# Reading an antibody interface on an EthD domain

The surface this antibody covered combined exposed strands, a neighboring helical stretch and nearby loops, with hydrophobic side chains lying among charged and polar ones. It belonged to a bacterial EthD domain-containing protein. Every structure and binding outcome here was computed, and none was measured.

Target sequence: MSICRTTIVEFHTEADAEALIKDYNENYESMFPTVEIVLNSKVNPTTTINNAVFADMESIEKTDSEARQAFLEKHKNGMKNVITYVGEVTLSK

Starting antibody Fv: VH: EVHLLESGGNLVQPGGSLRLSCAASGFTIGDYAMSWVRQAPGKGLEWVSGVSNYEDLTDYADAVKGRFTITRDNSKNTLYLQMNSLRAEDTAIYYCAKELNTLIPGDEDSWGQGTLVTVSS VL: DIQMTQSPSSLSASVGDRVTITCQASQDIIDDLAWYQQKPGKAPELRIYDATNLHTGVPSRFSGSGSGTDFTFTISSLQPEDIATYYCQQELGSVRTFGPGTKVDIK

Here is the predicted structure of the unmutated complex.
């Protein structure tokens, strides 16, 4: 059964959000080789929502931790607030 | 009800070690950025260390870097501060704090009442 | 690290007076500034976040203003229960820093 990880980020500035969006769009595949669906949306100039769907929790564990850590270090000072949810996908079309 | 309770403060000699604990109730500490803030007797507030709620990224004030380690144990809902190579200037009340997260509706700032660390020969 | 200064270091005022405290950051911190109140013998309590927003339950006599490097905390009509030390804190950097504090007393 599929798992969705939802990450909501509030950034300090619009430029911080745009920098992360650009870097994420270019590099998400190397960080998450097992991801099945990615929806990254901009709620307002400083807030994004990311939904990433994986086949199971084991698939999430195949994250390239070195690439992900480098990405996080690069963008951490632009992130003001973050919240993460993990849930079962009950409908996908 | 959000509640934070610090413990582990004690009298210790210079060069000694202590581990502080902060037991959290009413919330899951993994969902929030958490910090330690200290206050020497009669002095102002000094931020010591923090751990983010995004991949447990940590940071430290220069005065404690390399000597103190912040950790979070989500299974015990507890924050820790390992303090090594203690010095007289580390004498303070140590507060545990849950940082406000504006993405969580109705969230509020919260601090414990502190635990006293005395470093004296 | 981002350095914070506060002025004045202390003040005394009468009940009903307008009290103003200033805080300056060593670099642009946008609006990532908090104001804390600490009463004697108590843990600090958040009063203002993001420079201008009142934290839950904070009386309307408290306000914050400013952005960038210069910030102001105001108590429009000082009350006896406002005797405390007030600290600004920047939250832009992952390493937070407090100002040195401003002690407010009643004359």

Numbering runs sequentially along each chain, not by an antibody scheme. Antibody residues are marked heavy-chain or light-chain, and the residues they contact are the target's. Each candidate was built on and compared with the incumbent, the best design so far.

## Heavy-chain N101→V

The N101→V candidate was scored against the starting design, and its predicted binding was far worse. In CDR-H3, the asparagine had rested against target N81 and hydrogen-bonded to the V82 backbone. Valine's side chain cannot make that bond, a plausible cause, though the model found no reliable placement for this antibody.

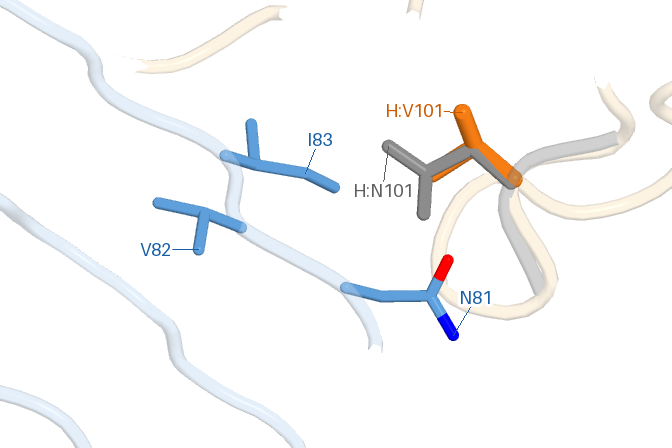
Heavy-chain N101→V beside target N81, V82 and I83, with the old side chain gray, the new one orange and target residues blue. Here and below, any dashes link polar atoms that lie close in one sampled model; only those that persist from model to model count as bonds in the text.

## Heavy-chain D59→S

Carrying D59→S, the antibody was predicted to bind like the incumbent. Both aspartate and serine only grazed target K76 from CDR-H2, so the negative charge apparently contributed little at this stage.

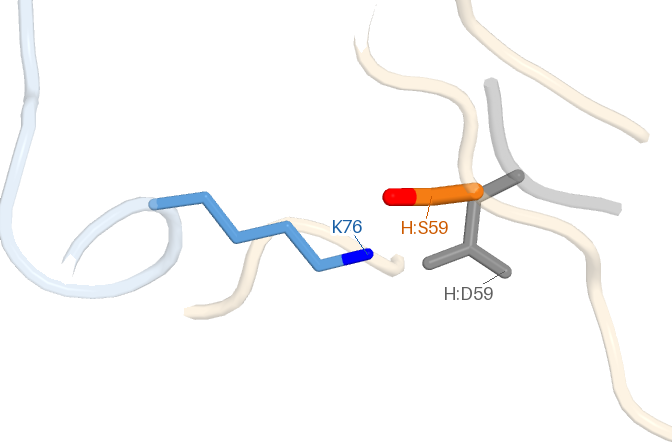
Heavy-chain D59→S near target K76.

## Heavy-chain G30→D and light-chain V95→P

For G30→D with V95→P, the computed affinity held steady. Neither position, in CDR-H1 and CDR-L3 respectively, kept consistent contact with the target before or after. Light-chain S94 lost its hydrogen bond to target N77 at no evident net cost.

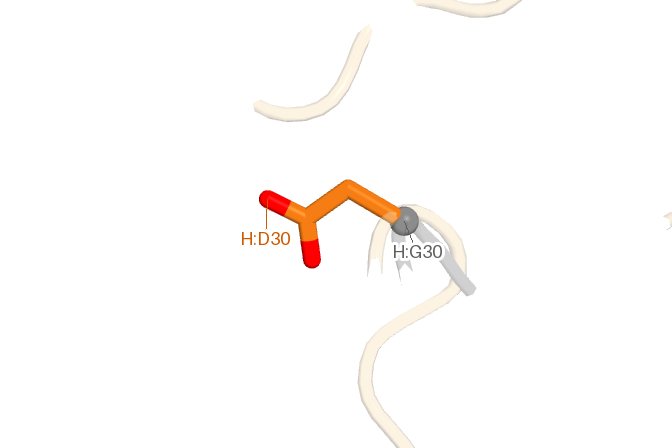
Heavy-chain G30→D, with no target residue close enough to draw.

## Heavy-chain Y54→S and I104→T

As for Y54→S with I104→T, the antibody ended up binding about as well as before in the model. The CDR-H2 tyrosine had covered target T7, L72, M79 and V82, whereas serine just brushed T84. In CDR-H3, threonine kept little of isoleucine's contact with I83. The contacts did not explain why so much packing could go unmissed. The starting design remained the incumbent.

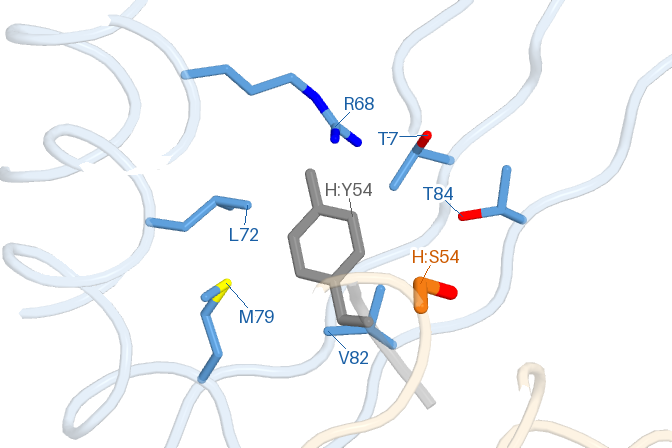
Heavy-chain Y54→S among target T7, R68, L72, M79, V82 and T84.

## Heavy-chain E55→K

The E55→K candidate was judged better in predicted binding and became the incumbent. This CDR-H2 charge reversal traded a salt bridge with target R68 for one with D64, while keeping contact with L72. Nearby, heavy-chain L57 gained packing against E73, and the heavy-chain T58 backbone gained a hydrogen bond to K76. Since either charge found a partner, the benefit may have come partly from the loop settling more closely against the helix.

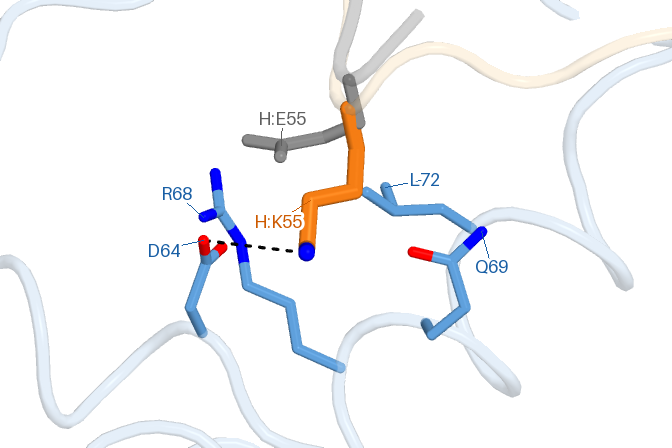
Heavy-chain E55→K with target D64, R68, Q69 and L72.

## Light-chain D32→E

With D32→E, the antibody was expected to bind like the incumbent. The longer CDR-L1 acid preserved the hydrogen bond and packing with target H12 and the salt bridge with K80. It added packing against K80, while heavy-chain K55 lost its packing against D64. Either acid seemed to suit this site.

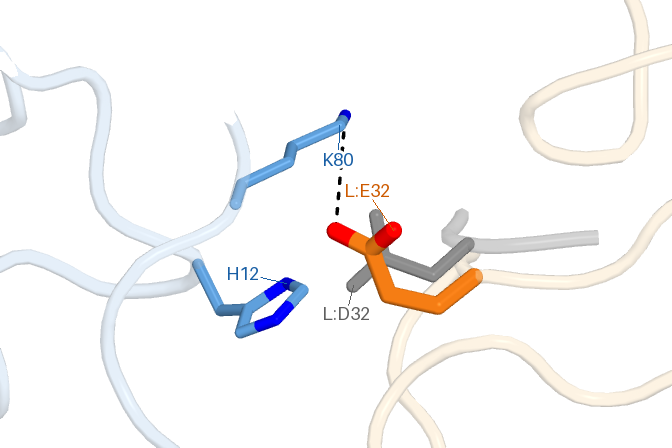
Light-chain D32→E beside target H12 and K80.

## Light-chain S94→N

For S94→N, the modelled affinity was essentially unchanged. Serine in CDR-L3 had hydrogen-bonded to target N77 through both backbone and side chain. Asparagine kept a side-chain bond, lost the backbone one and leaned against K76 and N77, apparently an even exchange.

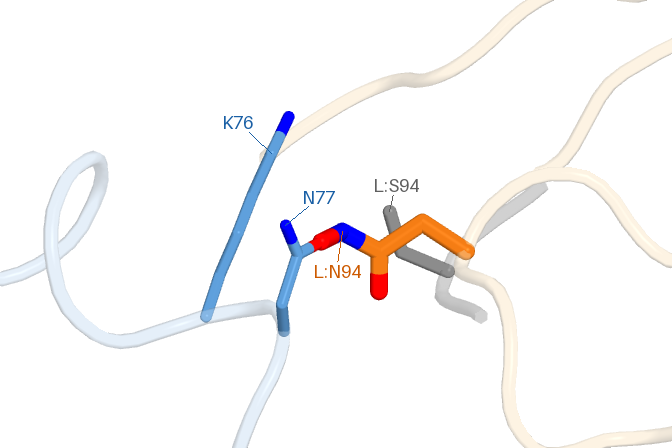
Light-chain S94→N beside target K76 and N77.

## Heavy-chain T58→D

T58→D left the antibody's predicted binding about where it was. This CDR-H2 position bonded to target K76 through its backbone, which aspartate supplied just as threonine had. The incumbent still carried only E55→K.

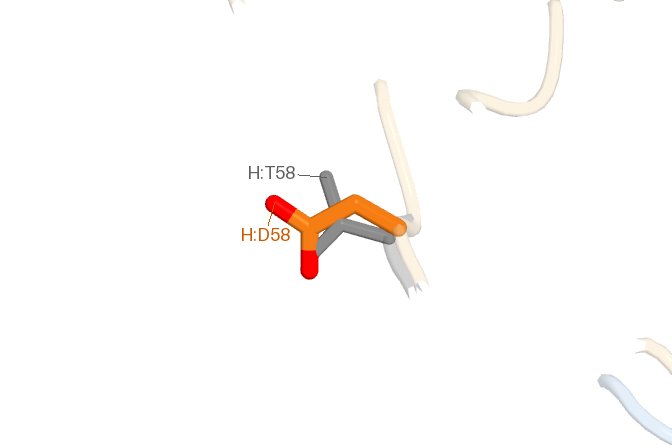
Heavy-chain T58→D, with no target residue close enough to draw.

## Heavy-chain K55→W and light-chain L92→Q

The candidate combining K55→W and L92→Q was judged far better in predicted binding, and both substitutions were carried forward. Tryptophan gave up the salt bridge with target D64 and spread across T7, L72, M79 and V82, a largely hydrophobic patch suited to a broad ring. Heavy-chain Y54 withdrew from T7, L72 and M79, gaining contact with I83 and T84 and a hydrogen bond to the T84 backbone.

In CDR-L3, glutamine retained the backbone hydrogen bond to H12 but lost leucine's packing there. The paired aromatic rings offered a tempting explanation, but neither substitution was tested alone.

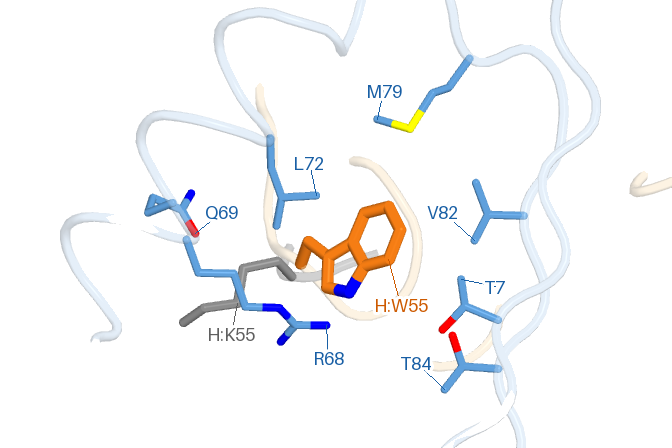
Heavy-chain K55→W among target T7, R68, Q69, L72, M79, V82 and T84.

## Heavy-chain Y54→I and light-chain E91→N

Carrying Y54→I and E91→N, the antibody was predicted to bind far worse than the new incumbent. Isoleucine kept contact with target V82 but lost I83, T84 and the hydrogen bond. Light-chain position 91, in CDR-L3, only skimmed H12 either way. Although serine had been tolerated at heavy-chain 54 earlier, tyrosine may have mattered more in its new position beside tryptophan. The light-chain substitution could also have contributed.

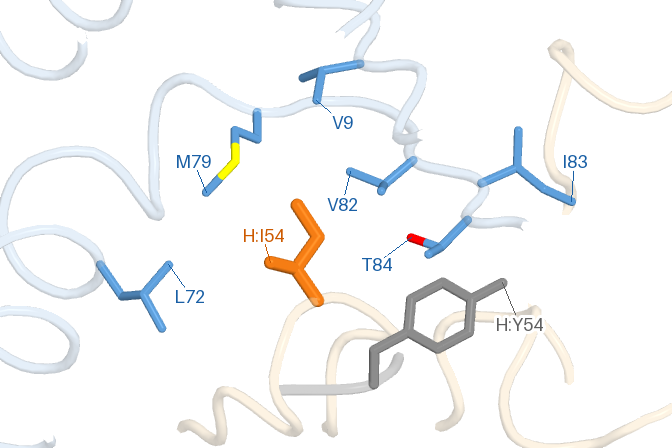
Heavy-chain Y54→I with target V9, L72, M79, V82, I83 and T84.

## Heavy-chain L103→R

For L103→R, the computed affinity declined sharply. The CDR-H3 leucine had nestled among target I8, E10, N81, V82 and I83. Arginine formed a salt bridge with E10 but kept packing only against N81 and I83, and heavy-chain T102 lost its hydrogen bond to E10. The new charge pair seemed a poor substitute for a close nonpolar fit.

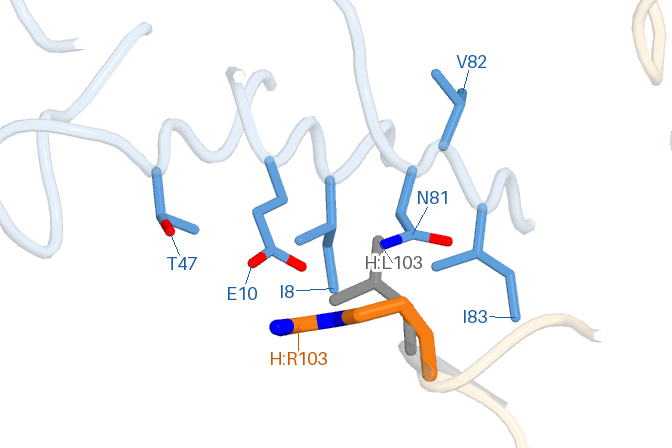
Heavy-chain L103→R among target I8, E10, T47, N81, V82 and I83.

## Heavy-chain L57→Q

As for L57→Q, the antibody ended up binding far worse in the model. Leucine had lain along target L72, E73 and K76 on the helix, while the more polar glutamine retained only K76. Heavy-chain Y54 also lost its contacts with I83 and T84, hydrogen bond included, suggesting that leucine helped position the rest of CDR-H2.

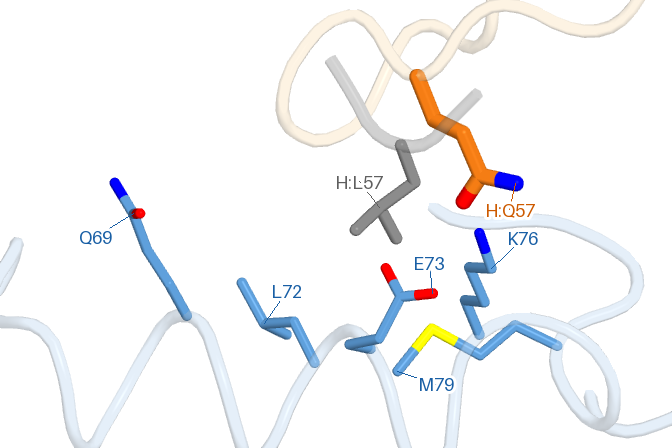
Heavy-chain L57→Q with target Q69, L72, E73, K76 and M79.

## Heavy-chain N101→Y and light-chain S94→V

The candidate with N101→Y and S94→V was judged far worse in predicted binding. It replaced the side chains that hydrogen-bonded to the target's V82 backbone and N77, and no dependable complex emerged. The effects could not be separated, but the earlier valine result at heavy-chain 101 suggested that asparagine's compact amide was hard to replace.

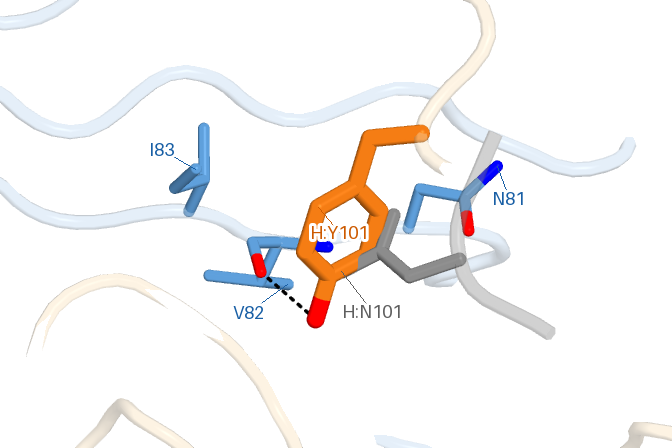
Heavy-chain N101→Y beside target N81, V82 and I83.

## Light-chain I30→L and D32→Y

With I30→L and D32→Y, the antibody was expected to bind far worse than the incumbent. In CDR-L1, isoleucine's packing against target T13 gave way to glancing contacts with H12 and T13. Tyrosine lay against H12 and K80 and bonded to the H12 backbone, but the K80 salt bridge vanished, as did another from light-chain D31. Lost charge pairing would fit the earlier tolerance of glutamate, although I30→L may have shared the blame.

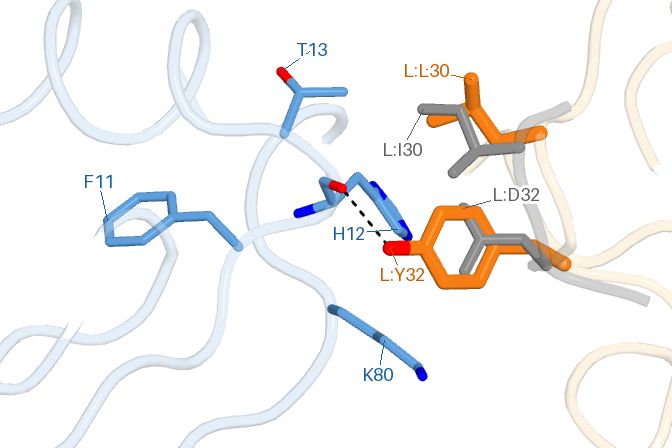
Light-chain D32→Y and I30→L with target F11, H12, T13 and K80.

## Heavy-chain L103→S

For L103→S, the predicted affinity fell steeply. Serine touched only target I83, giving up I8, E10, N81 and V82. A small polar residue and a long charged one had both fared badly here, pointing to a need for leucine's hydrophobic bulk and shape.

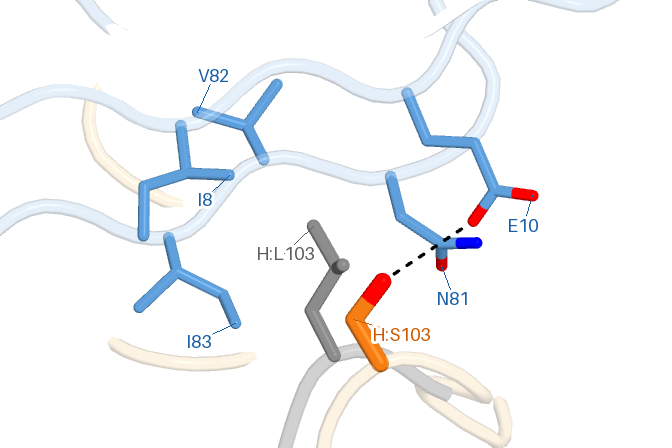
Heavy-chain L103→S among target I8, E10, N81, V82 and I83.

## The resulting antibody

The best design carried heavy-chain E55→W, reached by way of lysine, and light-chain L92→Q. Its interface was modelled with confidence, and its predicted binding was far better than the starting design's.

Final sequence: VH: EVHLLESGGNLVQPGGSLRLSCAASGFTIGDYAMSWVRQAPGKGLEWVSGVSNYWDLTDYADAVKGRFTITRDNSKNTLYLQMNSLRAEDTAIYYCAKELNTLIPGDEDSWGQGTLVTVSS VL: DIQMTQSPSSLSASVGDRVTITCQASQDIIDDLAWYQQKPGKAPELRIYDATNLHTGVPSRFSGSGSGTDFTFTISSLQPEDIATYYCQQEQGSVRTFGPGTKVDIK

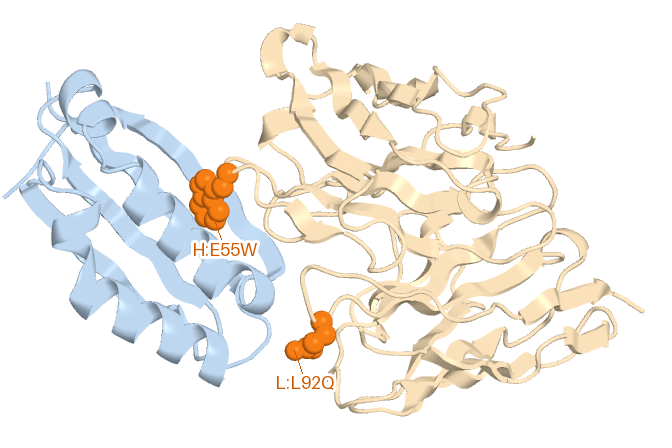
The whole final complex, with the target pale blue, the antibody pale orange and side chains that differ from the start as orange spheres.

## What this target wants

The predictions favored hydrophobic coverage supported by well-placed polar contacts. The clearest preferences were for heavy-chain N101 bonding to the target's V82 backbone, L103 fitting among I8, V82 and I83, and L57 lying along the helix. The best arrangement also placed heavy-chain W55 over target L72, M79 and V82, with heavy-chain Y54 reaching T84, though the evidence for both came from paired substitutions.

Target K80 appeared to favor acidic partners, supplied by light-chain D31, D32 and D50, with glutamate also acceptable at 32. Heavy-chain 58 and light-chain 94 tolerated other polar residues. So did heavy-chain 59, but that test preceded the salt bridge it made with K76 in the final design.

The predictions argued against replacing heavy-chain N101 with a hydrophobic or aromatic residue, putting polar or charged side chains in place of the leucines at heavy-chain 57 and 103, and probably against stripping negative charge from around target K80.